User: The target is the Type I-MYXAN CRISPR-associated protein Cas6/Cmx6 from Cyanophyceae.

Target sequence: MIASVGFSASQDVDLGLEPFVELCFPVRGKYLPADHGYALFCGWVNLDSEIRKQKTVSILTVPGFPDKQGKIILNEYSCLRVRVPIPLIPLAYKLAGKSIRLGIHEIQIGIPEIFTLKPASKLKSRIVVIKGHSEPQSFLVTAQRQLDDLGISAQISIPKDRQGEFCRKTIKVKRYTIVGFTTEVSGLSDDDSIKLQQWGIGGKRHMGCGYFLPCKGGKNV

Starting nanobody, numbered sequentially: EVQLLESGGGLVQPGGSLRLSCAASGFTGRDVLMSWVRQAPGKGPEWVSAITASGGYIDYADSVKGRFTISRDNSKNTLYLQMNSLRAEDTAVYYCAKFVTIGDKVTLYRGQGTLVTVSS

Model: All structures and binding effects here are predictions rather than measurements, and may be mistaken.

User: What does V106R in the binder's CDR3 do?

Model: It is disfavored by the calculation. V106 rests against target I114, and their backbones share a hydrogen bond. Arginine cannot be placed reliably, so its contacts are unknown, but a long, charged side chain plausibly suits this nonpolar spot poorly. Valine stays.

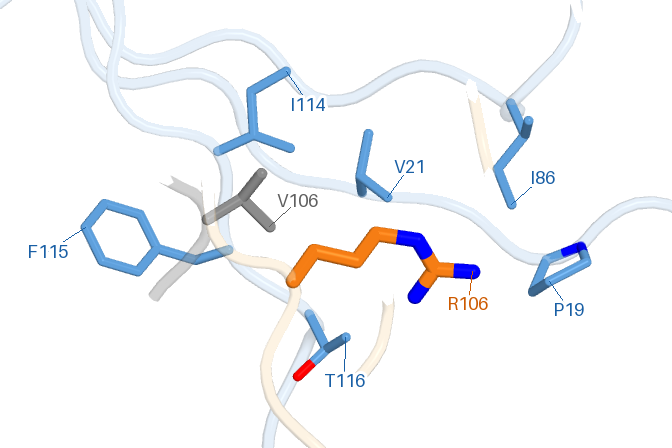
V106R near target V21, I114 and T116, with the old side chain gray, the new one orange and target residues blue. Each close-up shows one of several predicted models, with close polar atoms joined by dashes; the text goes by what most predictions agree on, which may be fewer bonds.

User: What about Y57S in CDR2?

Model: The score is about level, so tyrosine remains. Its ring lies against target V13, L15 and P87, whereas serine only grazes E18 and P87. The binder shifts, and its F99 loses contact with target Y93. The contacts don't explain why these losses cost so little.

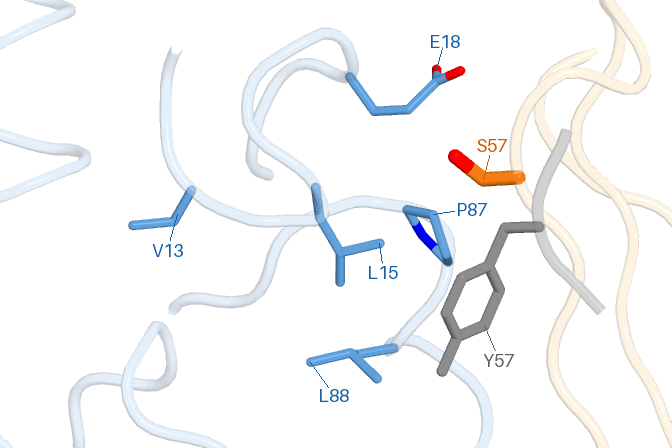
Y57S beside target V13, L15, E18 and P87.

User: And D104Q in CDR3?

Model: This mutation is predicted to stabilize the complex and is kept. Glutamine gives up the salt bridge to target K118 but still leans on it, and retains the backbone pairing with target T116. It adds another hydrogen bond to T116, which may compensate. The pose moves, separating binder Y57 from target V13.

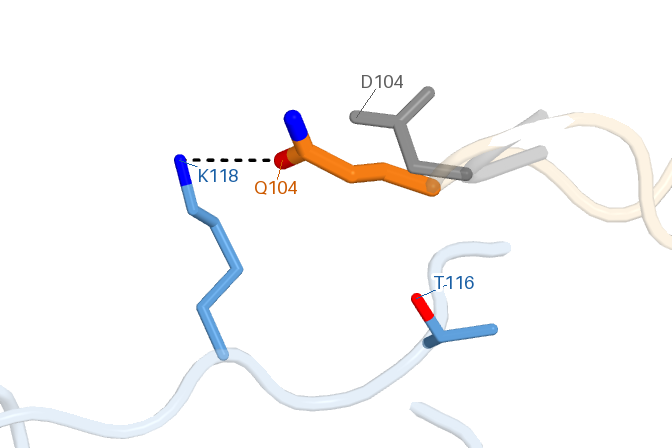
D104Q with target T116 and K118.

User: How does V106I fare?

Model: It is superior by the score and joins the best design so far. With a shift in pose, isoleucine preserves the packing and backbone bond with target I114 and also reaches target V21. Its extra carbon probably fills nonpolar space without bringing in a charge as arginine does.

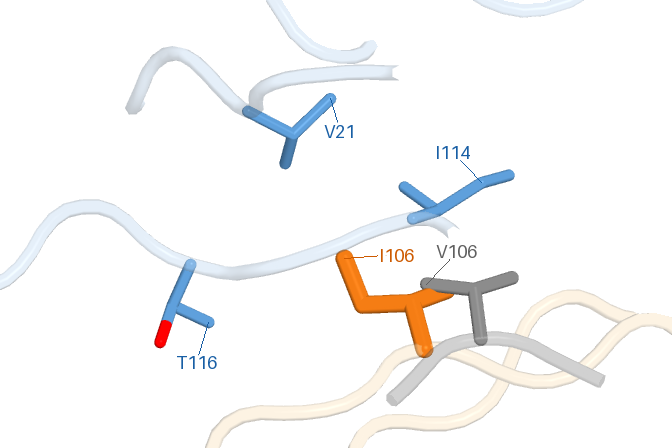
V106I among target V21, I114 and T116.

User: What happens with T101L/G103R/Q104D, all in CDR3?

Model: The calculation favors the combination, and all three carry forward. L101 settles against target T116, which threonine only brushes. Position 103 has no stable target contact as either glycine or arginine. Restoring D104 recovers the salt bridge to target K118 and keeps the backbone pairing with T116, at the expense of glutamine's additional hydrogen bonds. No single mutation can take the credit.

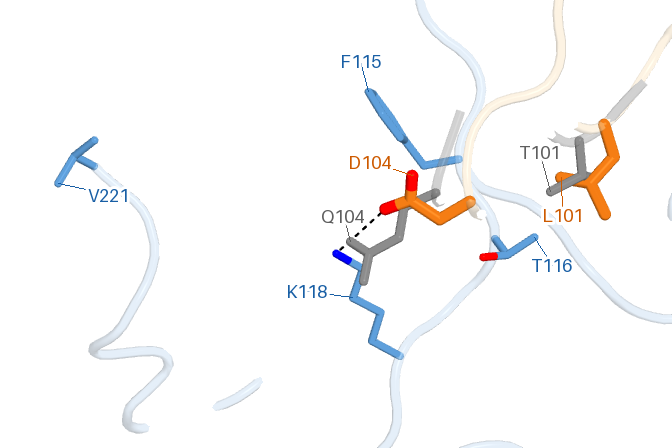
Q104D and T101L near target F115, T116 and K118.

User: What does L108P in CDR3 do?

Model: The binder is far less likely to bind, by the model, so leucine stays. Both residues contact target Y93, but the pose changes. Proline restricts the backbone, lacks an amide hydrogen and has a shorter reach, any of which might unsettle this end of the loop.

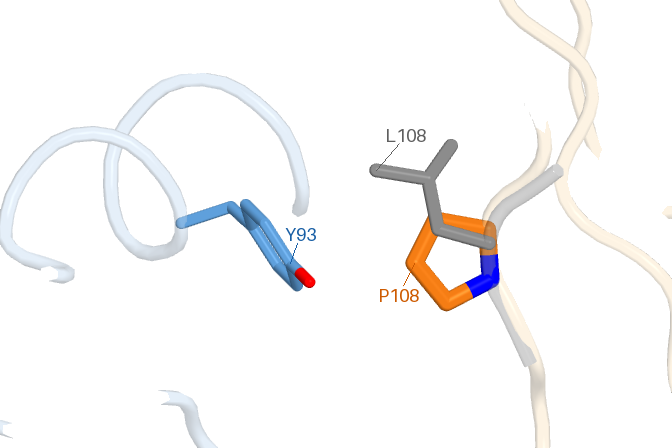
L108P beside target Y93.

User: And L33F in CDR1?

Model: It is strongly disfavored by the calculation and is dropped. In the best design so far, L33 touches target I86 and P90, while phenylalanine keeps only P90. The rigid ring may fit this nonpolar patch less well than leucine's compact branch.

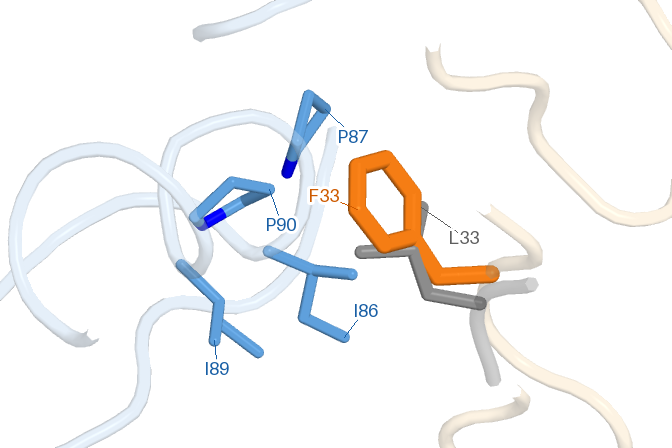
L33F with target I86, P87, I89 and P90.

User: How about L33W at the same position?

Model: It is predicted to destabilize the complex greatly, so L33 remains. Tryptophan spreads over target I86, P87, I89 and P90 and hydrogen bonds to the I86 backbone. Binder A50 also gains contact with P90, and binder D59 forms a salt bridge with target K94. However, binder Y57 loses target L15, and binder I106 loses target V21. Both aromatic results suggest that bulk here compromises the fit, even when it adds contacts.

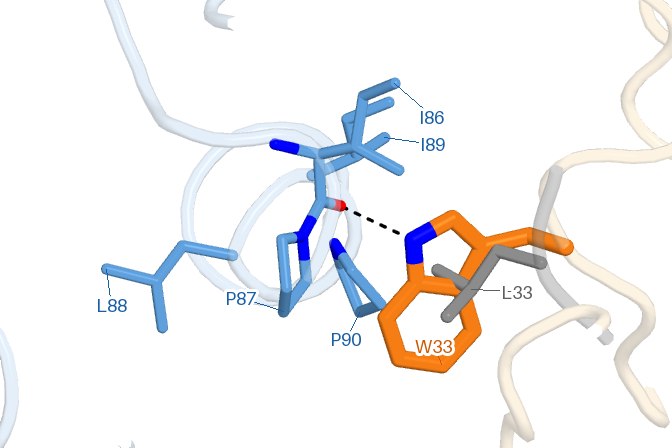
L33W alongside target I86 through P90.

User: What comes of I58H/L101Q/D104E, spanning CDR2 and CDR3?

Model: The calculation has no real preference, and none of these is kept. I58 has a backbone hydrogen bond to target Q11, which histidine merely skims. Q101 rests on target T116 as leucine does. E104 keeps the backbone pairing with T116 and adds a hydrogen bond there, but loses the packing and salt bridge with target K118. The effects could be individually small or could cancel.

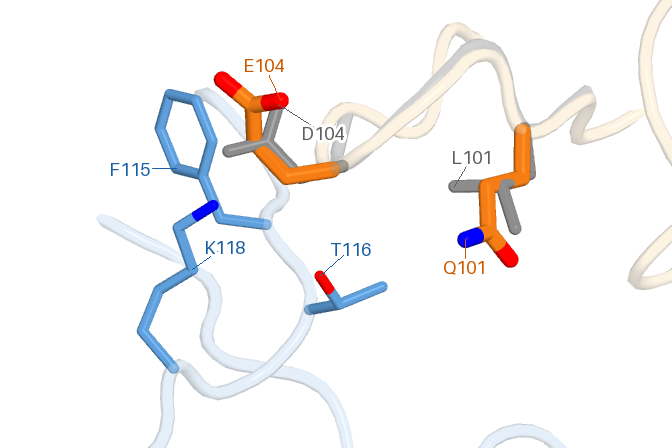
D104E and L101Q near target F115, T116 and K118.

User: What does Y57N do?

Model: Binding is about as likely as before, by the model, and tyrosine stays. As the pose shifts, asparagine holds on to target P87 and trades packing against Q11 and L15 for a hydrogen bond to E18. Together with serine, this suggests that the ring is dispensable.

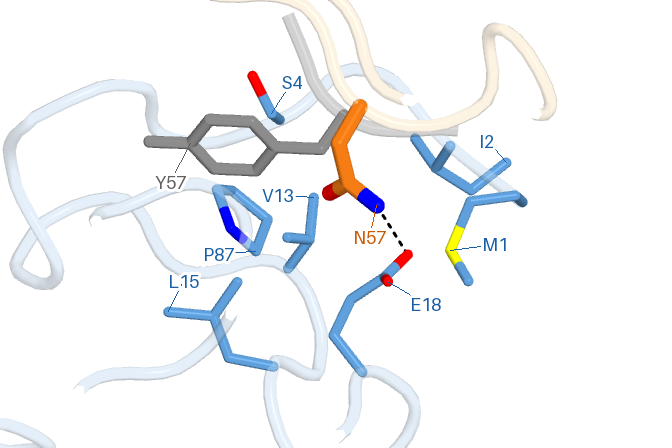
Y57N with target L15, E18 and P87.

User: And L108V?

Model: It is inferior by the score and is set aside. Valine still meets target Y93, so the contacts alone give no explanation. Since proline also fares poorly, leucine's longer reach may give a better fit against the ring.

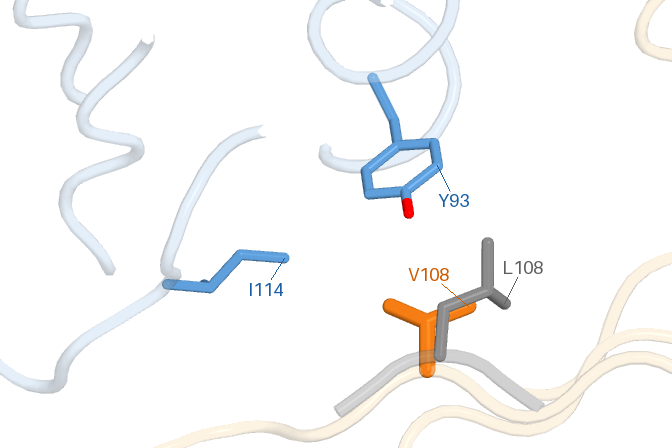
L108V beside target Y93 and I114.

User: What about a step across all three CDRs, V32I/D59H/L108V?

Model: The set is predicted to destabilize the complex and is not adopted. I32 lies against target I86 as valine does, position 59 swaps a faint contact with target Q11 for one with E50, and V108 stays on target Y93. Binder K105 gains packing against target E113. L108V is disfavored alone and could account for the decline, leaving the other two mutations' effects unresolved.

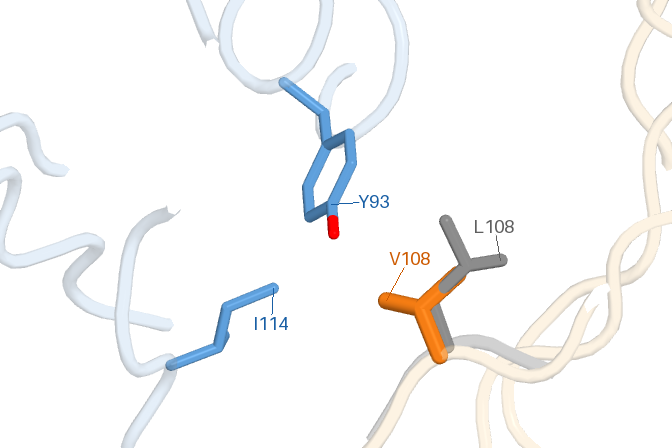
L108V, from the combined step, with target Y93 and I114.

User: How does D59S in CDR2 fare?

Model: The calculation favors it, making this the best design so far. Aspartate only grazes target Q11, and serine only grazes target F7, so direct contacts explain little. Removing a negative charge in the vicinity of target E50 may help.

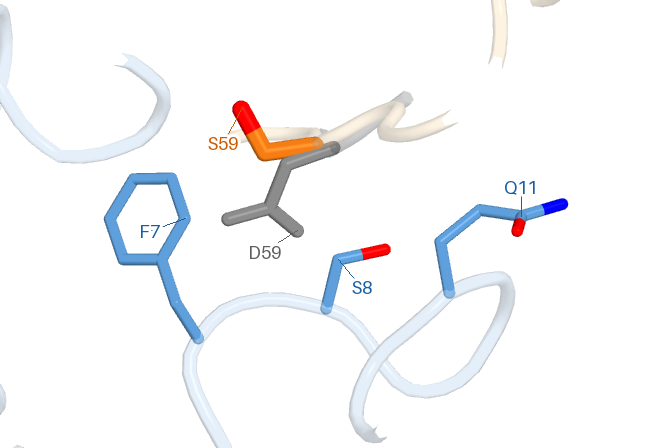
D59S near target F7, S8 and Q11.

User: And S59E from there?

Model: By the model, this version is less likely to bind, so serine stays. In place of serine's light touch on target F7, glutamate brings a negative charge close to target E50. Repulsion is a reasonable inference and fits serine's advantage over aspartate too.

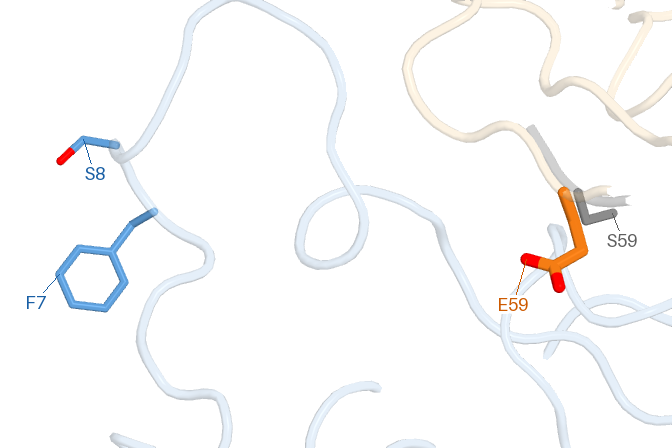
S59E beside target F7 and S8.

User: Which design is best overall?

Model: The one carrying D59S/T101L/G103R/V106I, which is far superior to the start by the score and has a confidently predicted interface.

Its sequence: EVQLLESGGGLVQPGGSLRLSCAASGFTGRDVLMSWVRQAPGKGPEWVSAITASGGYISYADSVKGRFTISRDNSKNTLYLQMNSLRAEDTAVYYCAKFVLIRDKITLYRGQGTLVTVSS

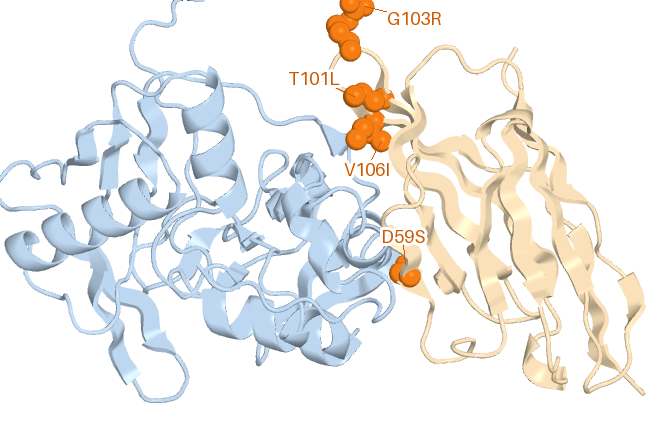
The whole final complex, with the target pale blue, the binder pale orange and side chains differing from the start as orange spheres.

User: What does this target want from a binder?

Model: The predictions favor well-fitted nonpolar contacts along the target's loop and helix from I86 to K94. Binder V32 covers I86, T52 and Y57 meet P87, and L33 sits on P90. The binder's framework W47 spans P90, Y93 and K94, while its F99 reaches I89, Y93 and I114. Leucine is preferred among the residues tried at binder positions 33 and 108, the latter against target Y93.

CDR3 also pairs its backbone with target I114 and T116, through I106 and D104. Isoleucine is favored at 106, where it reaches target V21. Binder K105 and D104 form salt bridges with target E113 and K118, respectively, although glutamine's result suggests that 104 need not be charged. L101 and R103 are supported only as part of a combination.

The predictions favor small, neutral serine at binder position 59 and tolerate smaller polar residues at 57. They argue against bulky aromatics at 33, acidic residues at 59, arginine at 106, and proline or valine at 108.